Interviewer: Which surface of the target does the binder cover?

Designer: The target is a gammaproteobacterial transcriptional regulator. The binder, an antibody Fv, covers parts of several helices, a glycine-containing loop and an acidic stretch towards the C-terminus. All structures and effects here come from prediction, and real binding may differ.

Interviewer: The target sequence is: MTQSVQQQRISKALKKVWKGLTVQQRGEAATAAGTSVEYLRQVLACGRSPGAPMAKSIEKALGGQVTRQQLRPDIFDGDFEPAAPKAQAKEGAK

The starting antibody, numbered sequentially along each chain, is: VH: QVQLQESGPGLVAPSQSLSITCTVSGFSLTDYNVNWVRQPPGKGLEWLGMIFVAGSTNYNSALKSRLSISKDNSKSQVFLKMNSLHTDDTARYYCARQYKPAFLYWGQGTTVTVSS VL: DIVLTQSPASLSASVGETVTITCRASGNIDEILAWYQQKQGKSPQLLVYYADVLVDGVPSRFSGSGSGTQYSLKINSLQPDDFGSYYCQHLLSPSTFGGGTKLEIK

Predicted structure:
């Protein structure tokens, strides 16, 4: 149930990204990702799961509006980059 | 490692144009969208617009007649231009990197004062 | 364009209290809403996205909630470091911010 609710939330978010793109932006994103506009629509609006390499390509093609972690949460972890922690001494290996 | 830094003129006269440069590092402008946000002294945040990786732009509808956003991917720079300045355009101007439907990484902002 | 109406505009509370800030959207935003904290003189910092997902490293006393047009940020057990301004944001063409809430610690 919790995983199903999380998947539905991701699907709503991806669909809103799709709806917010112009026809030109959809075409540019599909080309940059190395796929078709129809495939991109199936991924963003219809819940199709891309492979891991395609998930990375879609993230970059959409300029970070969509992340690989949203597209393949079973493969990619660390959905967010936290603020950089203070540097820790490398000598702590002992 | 991801950094954004704004550089602007500081003081500008009314009716003139504002130009601000956002210099980015730790990521490529071919991979992430960049947004512009301003904040007048003592007031709230106002989204100005954004530029997509492919170069198309979206603007705040109330300001779009005066705004232009462009970029130079090879220099890692994003540019904001605003024409026909008023004293109400006095604000701190930020650039921010897109991350999902949010902005995780922000520049420090640069203050622009529009005054005679 | 979506309009976000944030309330209250300002709020005073004591350390240890629980406060709630609200953000109302002019139309359904399907939980695509972020919350930011801004301390005076600093850039905004992202606290929450997707209405209720905390950014890694944000204290668990912060929580977001809501759906449709009604959203809230709750801060349990208020700490001195929590004072500053809070903004909601809907980011999807075009983006918009709420008017802000200034939180002052008594």
């Amino acid at each position: 149930m919790t995983q199903s609710v999380q998947q539905q939330r991701i699907s709503k978010a991806l669909k809103k990204v799709w709806k917010g793109l112009t026809v030109q932006q959809r075409g540019e994103a599909a080309t940059a990702a190395g796929t078709s506009v129809e495939y991109l629509r199936q991924v963003l609006a219809c819940g199709r799961s891309p492979g891991a390499p395609m998930a990375k390509s879609i993230e970059k093609a959409l300029g970070g509006q969509v992340t690989r972690q949203q597209l393949r949460p079973d493969i990619f972890d660390g959905d967010f980059e936290p603020a950089a922690p203070k540097a820790q001494a490398k000598e702590g290996a002992k | 490692q991801v950094q954004l830094q704004e550089s602007g003129p500081g003081l500008v006269a009314p009716s003139q144009s504002l130009s601000i440069t956002c210099t980015v590092s730790g990521f490529s402008l071919t991979d992430y969208n960049v947004n512009w946000v301003r904040q007048p002294p003592g007031k709230g945040l106002e989204w100005l617009g954004m530029i997509f990786v492919a170069g198309s732009t979206n603007y705040n509808s109330a300001l779009k007649s005066r705004l232009s956003i462009s970029k130079d991917n090879s220099k890692s720079q994003v540019f904001l231009k605003m024409n026909s300045l008023h004293t109400d355009d006095t604000a701190r101007y930020y650039c921010a990197r897109q991350y999902k439907p949010a902005f995780l990484y922000w520049g420090q902002g640069t203050t622009v004062t529009v005054s005679s | 364009d979506i309009v976000l109406t944030q309330s209250p505009a300002s709020l005073s509370a004591s350390v240890g209290e629980t406060v709630t800030i609200t953000c109302r959207a002019s139309g359904n935003i399907d939980e695509i809403l972020a919350w930011y904290q801004q301390k005076q003189g600093k850039s905004p910092q992202l606290l929450v996205y997707y209405a209720d997902v905390l950014v890694d490293g944000v204290p668990s006393r912060f929580s977001g909630s809501g759906s449709g047009t009604q959203y809230s940020l709750k801060i349990n057990s208020l700490q001195p470091d929590d004072f500053g301004s809070y903004y909601c944001q809907h980011l999807l063409s075009p983006s918009t911010f709420g008017g802000g809430t200034k939180l002052e610690i008594k």

What does the first step, heavy-chain Asp31Tyr/light-chain Asp56Arg, do?

Designer: Predicted affinity stays about level, so the starting design remains the incumbent. Tyr31 still rests against target Lys60 but gives up the salt bridge. Arg56 reaches target Ala83 and forms a backbone hydrogen bond with Ala84, where aspartate had no lasting contact. Gain and loss may cancel, or both may matter little.

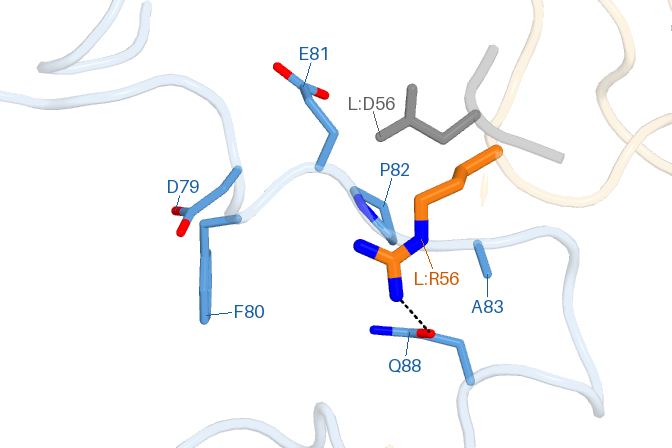
Light-chain Asp56Arg near target Ala83, with the old side chain gray, the new one orange and target residues blue. Each close-up shows one of several predicted models, with close polar atoms joined by dashes; the text counts only contacts that most of the models share.

Interviewer: What about heavy-chain Tyr32Trp/Asn33Gly?

Designer: The modelled interaction gets much weaker, and the complex cannot be placed reliably. In the incumbent, Tyr32 lies against target Gly64, while Asn33 hydrogen-bonds to the backbone of target Leu62 and Gly63. Glycine removes a side chain and loosens the backbone, and tryptophan may crowd the loop. Either could be responsible.

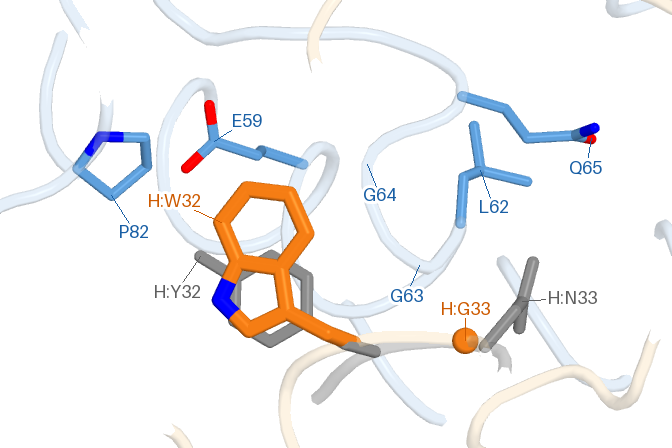
Heavy-chain Tyr32Trp/Asn33Gly beside target Leu62, Gly63 and Gly64.

Interviewer: And heavy-chain Phe52Gln alone?

Designer: It is expected to reduce affinity sharply, leaving no dependable binding position. Phe52 sits against target Leu21 and Gln25. A flexible, polar glutamine probably cannot replace the broad, nonpolar face of that ring.

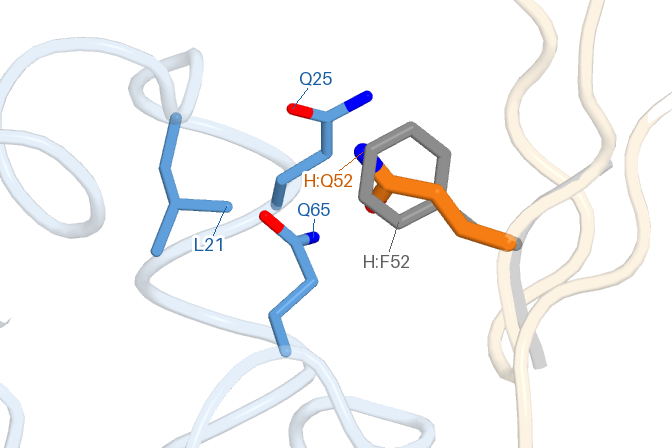
Heavy-chain Phe52Gln overlaid on the incumbent's pose, near target Leu21 and Gln25.

Interviewer: How does heavy-chain Phe52Leu/Val53Ile fare?

Designer: Here too the modelled interaction is far weaker, with an uncertain placement. Leucine keeps position 52 hydrophobic but lacks the flat ring, and isoleucine adds bulk where Val53 meets target Gly63. Shape may matter as well as hydrophobicity, though the two effects cannot be separated.

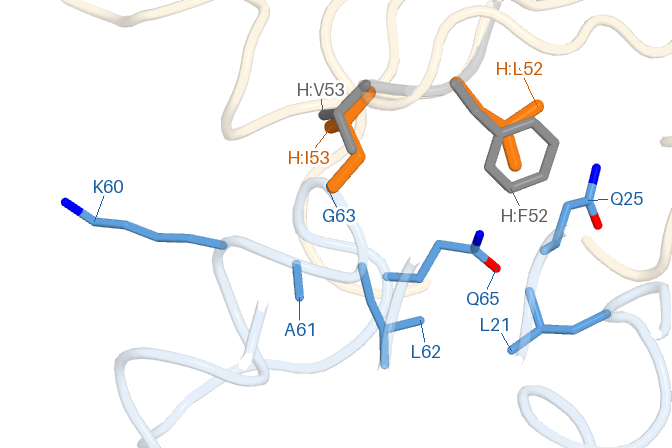
Heavy-chain Phe52Leu/Val53Ile overlaid on the incumbent's pose, near target Leu21, Gln25 and Gly63.

Interviewer: On the light chain, what comes of Asp30Tyr/Val55Phe?

Designer: A large drop in affinity is expected, and no convincing arrangement emerges. Asp30 forms a salt bridge with target Lys16, which tyrosine cannot supply. Val55 has no regular target contact, but a bulky phenylalanine there could disturb its surroundings, so the lost charge is only one candidate.

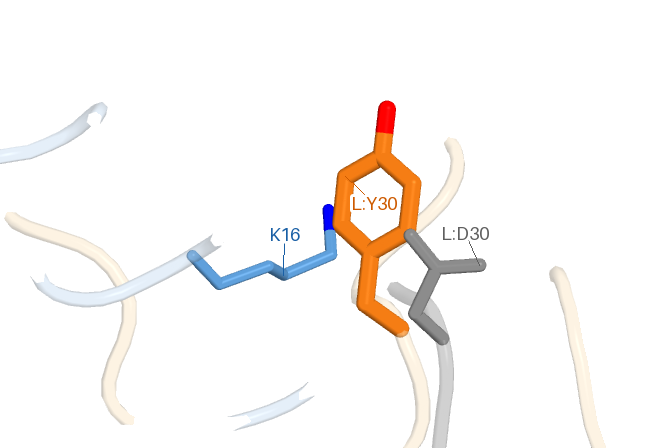
Light-chain Asp30Tyr overlaid on the incumbent's pose, beside target Lys16.

Interviewer: Next door is light-chain Glu31Tyr. What happens?

Designer: The modelled interaction gets much stronger, and this becomes the incumbent. Glu31 forms a salt bridge with target Arg9, whereas tyrosine lies against that residue. Light-chain Tyr50 gains a backbone hydrogen bond to Arg9, while heavy-chain Tyr105 loses its bond to target Glu81. An aromatic ring suits arginine's flat, charged end, and light-chain Asp52 already offers a negative partner, so a second acid may be worth less than the packing.

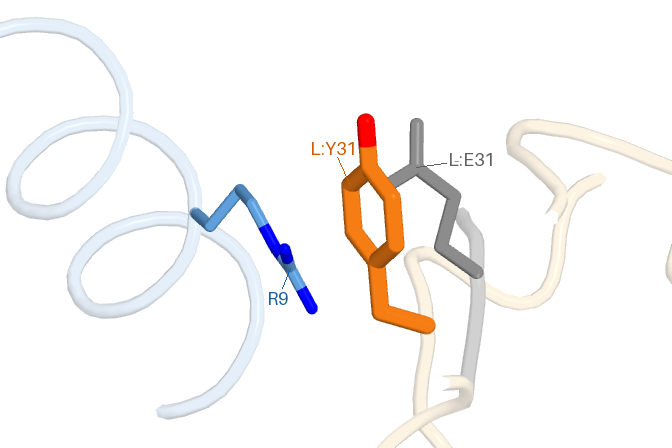
Light-chain Glu31Tyr beside target Arg9.

Interviewer: What does heavy-chain Lys100Gly/Leu104Gly do to that design?

Designer: It is expected to enhance affinity, and both replacements are carried forward. Position 100 keeps its backbone hydrogen bond with target Gly64 but loses the lysine's contacts with Thr67, Asp79 and Phe80. Position 104 only grazes the target, at Glu81 before and Ala83 after. These contacts do not explain the gain. Perhaps the glycines let the third heavy-chain loop settle more comfortably.

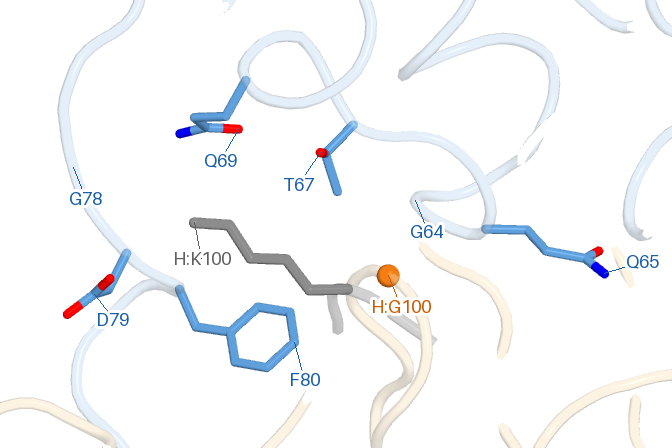
Heavy-chain Lys100Gly near target Gly64, Thr67, Asp79 and Phe80.

Interviewer: Then heavy-chain Asp31Asn/light-chain Leu92Thr?

Designer: Little changes in predicted affinity, so the incumbent stays. Asn31 touches target Lys60 without a salt bridge, and the smaller Thr92 keeps target Lys16 but loses Val17. This is another hint that the charge pair with Lys60 is dispensable.

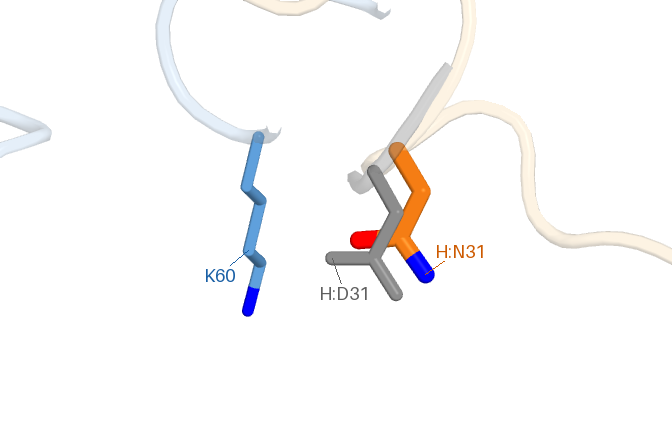
Heavy-chain Asp31Asn beside target Lys60.

Interviewer: Where does heavy-chain Phe52Tyr/Ala102Leu lead?

Designer: The modelled interaction is about as strong as before, and neither replacement is kept. Tyr52 preserves the contacts with target Leu21 and Gln25 and adds a hydrogen bond to Gln65. Leu102 reaches target Phe80, which alanine does not. Further contacts appear elsewhere, yet bring no net benefit. Set beside glutamine and leucine, tyrosine suggests that position 52 needs an aromatic ring.

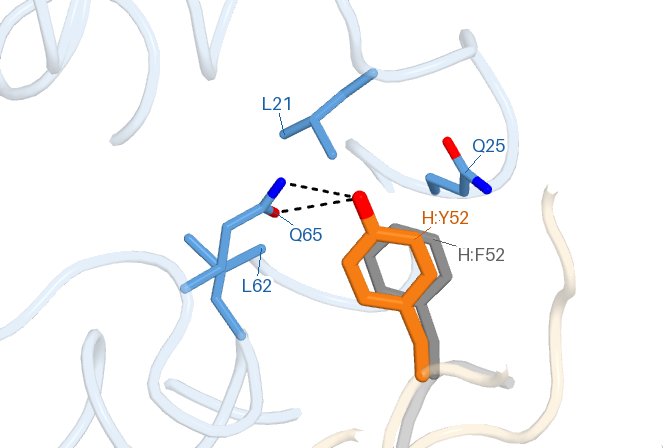
Heavy-chain Phe52Tyr near target Leu21, Gln25 and Gln65.

Interviewer: And heavy-chain Val53Asp/light-chain Val55Met?

Designer: Expected affinity falls steeply, and the binder finds no reliable position. Aspartate would put a charge where Val53 meets target Gly63, plausibly a costly place to shed water. Light-chain Val55 only brushes target Ala83, but methionine could contribute to the loss too.

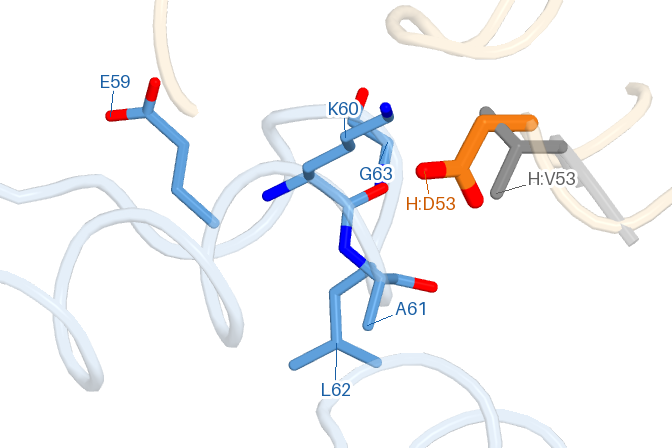
Heavy-chain Val53Asp overlaid on the incumbent's pose, near target Leu62 and Gly63.

Interviewer: What follows from heavy-chain Val53Pro/light-chain Pro94Ile?

Designer: The modelled interaction gets stronger, making this the incumbent. Pro53 touches target Leu62 as well as Gly63. Heavy-chain Phe52 also reaches Leu62, heavy-chain Tyr99 meets target Gly64 and light-chain Val55 settles against target Ala83, though heavy-chain Gln98 loses target Gln65. A compact, rigid proline may seat the loop more snugly. Light-chain position 94 has no consistent target contact either way, but it could act indirectly, so the credit belongs to the pair.

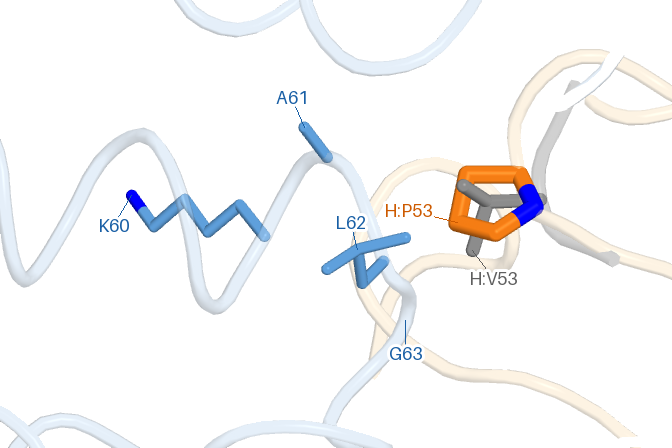
Heavy-chain Val53Pro beside target Leu62 and Gly63.

Interviewer: How about light-chain Tyr50Lys?

Designer: Predicted affinity is essentially unchanged, and the tyrosine stays. Tyr50 hydrogen-bonds to target Arg9 and Gln70 and leans on the latter, while lysine holds no stable contact. The contacts do not explain why that loss costs so little.

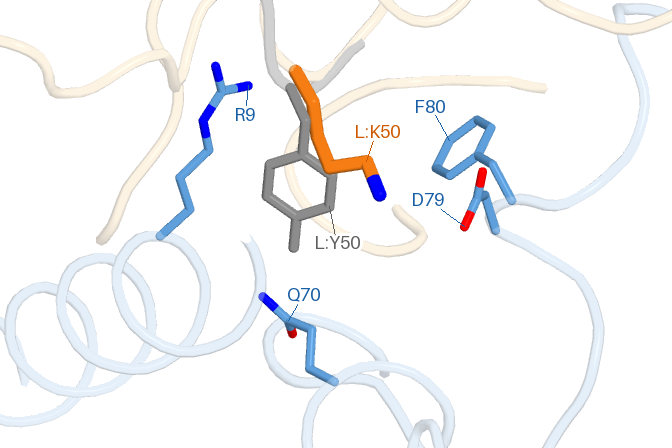
Light-chain Tyr50Lys near target Arg9 and Gln70.

Interviewer: What is the effect of heavy-chain Asp31Trp/Tyr99Asn?

Designer: The pair is expected to reduce affinity and is dropped. Position 31 touches target Lys60 either way. Tyr99, however, hydrogen-bonds to target Glu59 and Gln69 and nestles among Glu59, Gly64, Thr67 and Glu81, whereas asparagine touches only Pro82. Heavy-chain Phe52 and Pro53 also lose target Leu62. Removing the tyrosine looks the likelier cause, although it is not tested alone.

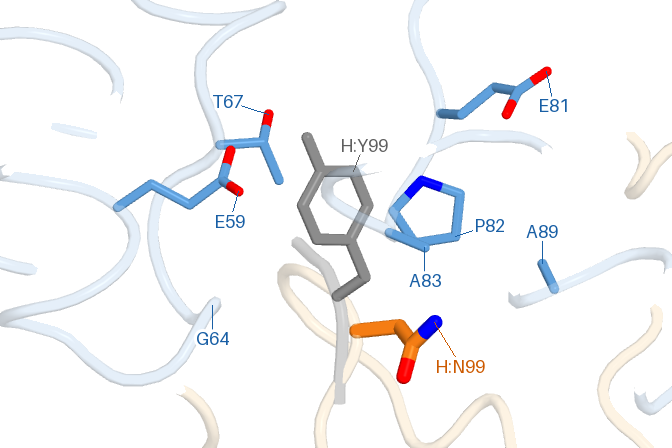
Heavy-chain Tyr99Asn near target Glu59, Gly64, Thr67, Glu81 and Pro82.

Interviewer: And heavy-chain Pro53Arg/light-chain Tyr31Phe?

Designer: The modelled interaction gets weaker, so the incumbent holds. Arg53 keeps target Gly63 but trades Leu62 for Ala61. Heavy-chain Phe52 loses Leu62 as well, and heavy-chain Tyr99 loses target Gly64. Phe31 still lies against target Arg9, which points to the long arginine unsettling the fit, though the missing tyrosine hydroxyl could also count.

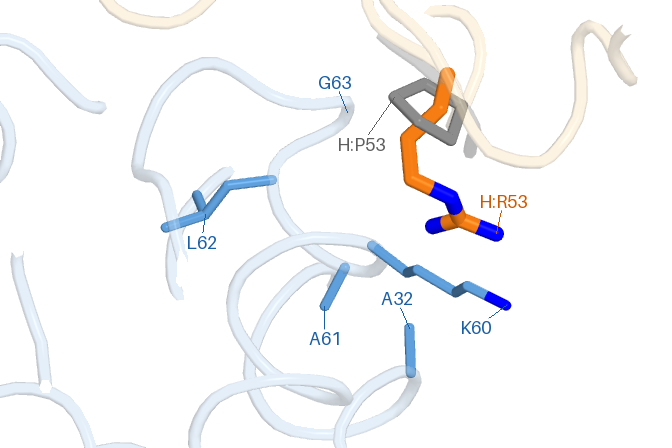
Heavy-chain Pro53Arg near target Ala61, Leu62 and Gly63.

Interviewer: What does light-chain Ser93His bring?

Designer: No real change in affinity is expected, and serine is retained. Both side chains touch target Gly20, and the larger ring finds no additional partner.

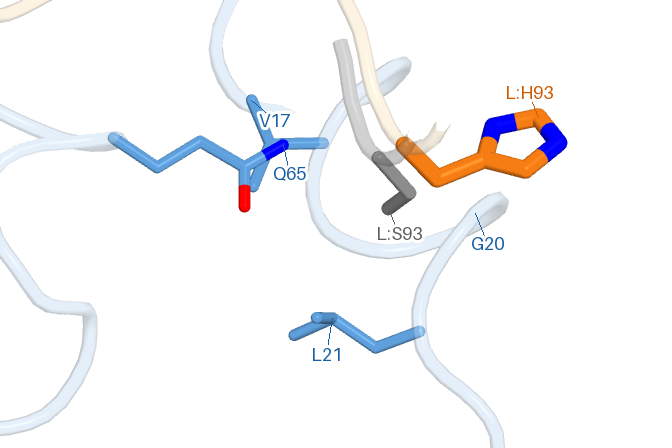
Light-chain Ser93His beside target Gly20.

Interviewer: Heavy-chain Gly100Lys/light-chain Tyr31Glu restores two starting residues. With what result?

Designer: That is expected to reduce affinity, so it is not adopted. Lys100 keeps the backbone bond with target Gly64 and regains Thr67, while Glu31 touches target Arg9 without recovering its salt bridge. Elsewhere, contacts with target Leu62, Phe80 and Glu81 are lost. This agrees with the earlier gains, without showing which reversal costs more.

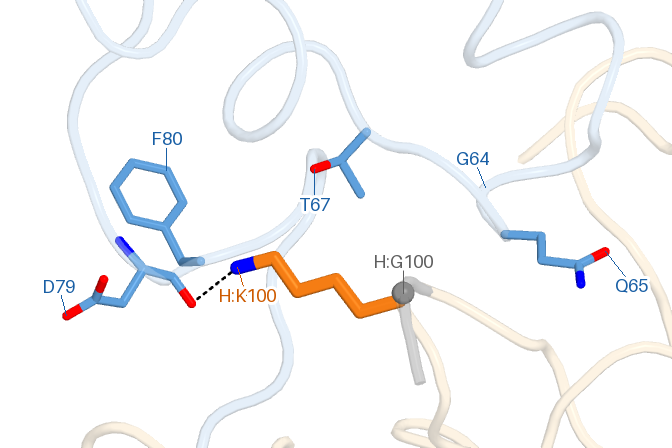
Heavy-chain Gly100Lys near target Gly64 and Thr67.

Interviewer: Which design comes out best overall?

Designer: The one carrying heavy-chain Val53Pro/Lys100Gly/Leu104Gly and light-chain Glu31Tyr/Pro94Ile. Its modelled interaction is much stronger than the starting design's, and its interface is predicted with confidence. Its sequence is: VH: QVQLQESGPGLVAPSQSLSITCTVSGFSLTDYNVNWVRQPPGKGLEWLGMIFPAGSTNYNSALKSRLSISKDNSKSQVFLKMNSLHTDDTARYYCARQYGPAFGYWGQGTTVTVSS VL: DIVLTQSPASLSASVGETVTITCRASGNIDYILAWYQQKQGKSPQLLVYYADVLVDGVPSRFSGSGSGTQYSLKINSLQPDDFGSYYCQHLLSISTFGGGTKLEIK

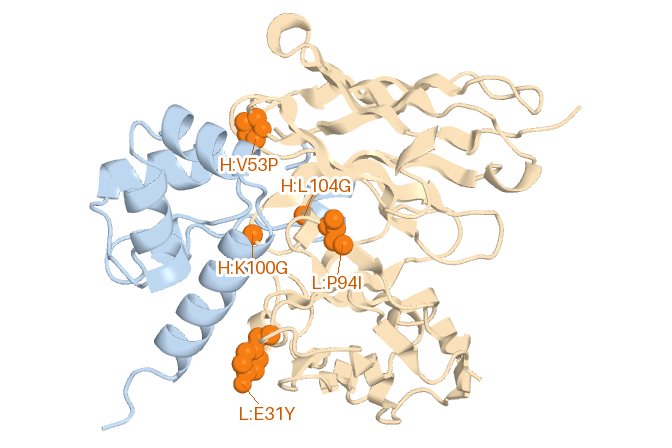
The whole final complex, with the target pale blue, the binder pale orange and side chains that differ from the start as orange spheres.

Interviewer: So what does this target want from a binder?

Designer: The predictions favor a close fit around target Leu62, Gly63 and Gly64. On the heavy chain, that means an aromatic ring at 52, which also covers target Leu21 and Gln25, and a compact, uncharged residue such as proline at 53. They also favor keeping Tyr32 and Asn33, a Tyr99 that reaches target Glu59 and Gln69, and glycines at 100 and 104, with the backbone of 100 bonded to target Gly64.

On the light chain, they favor tyrosine at 31 against target Arg9, the clearest single gain, and keeping Asp30 opposite target Lys16. Heavy-chain 31 and light-chain 50 and 93 appear more forgiving.

They disfavor losing the ring at heavy-chain 52. Larger or charged residues at heavy-chain 53, and larger ones at light-chain 55, also look risky, though those are seen only in paired replacements. Across this surface, an extra contact or salt bridge is no guarantee of higher predicted affinity.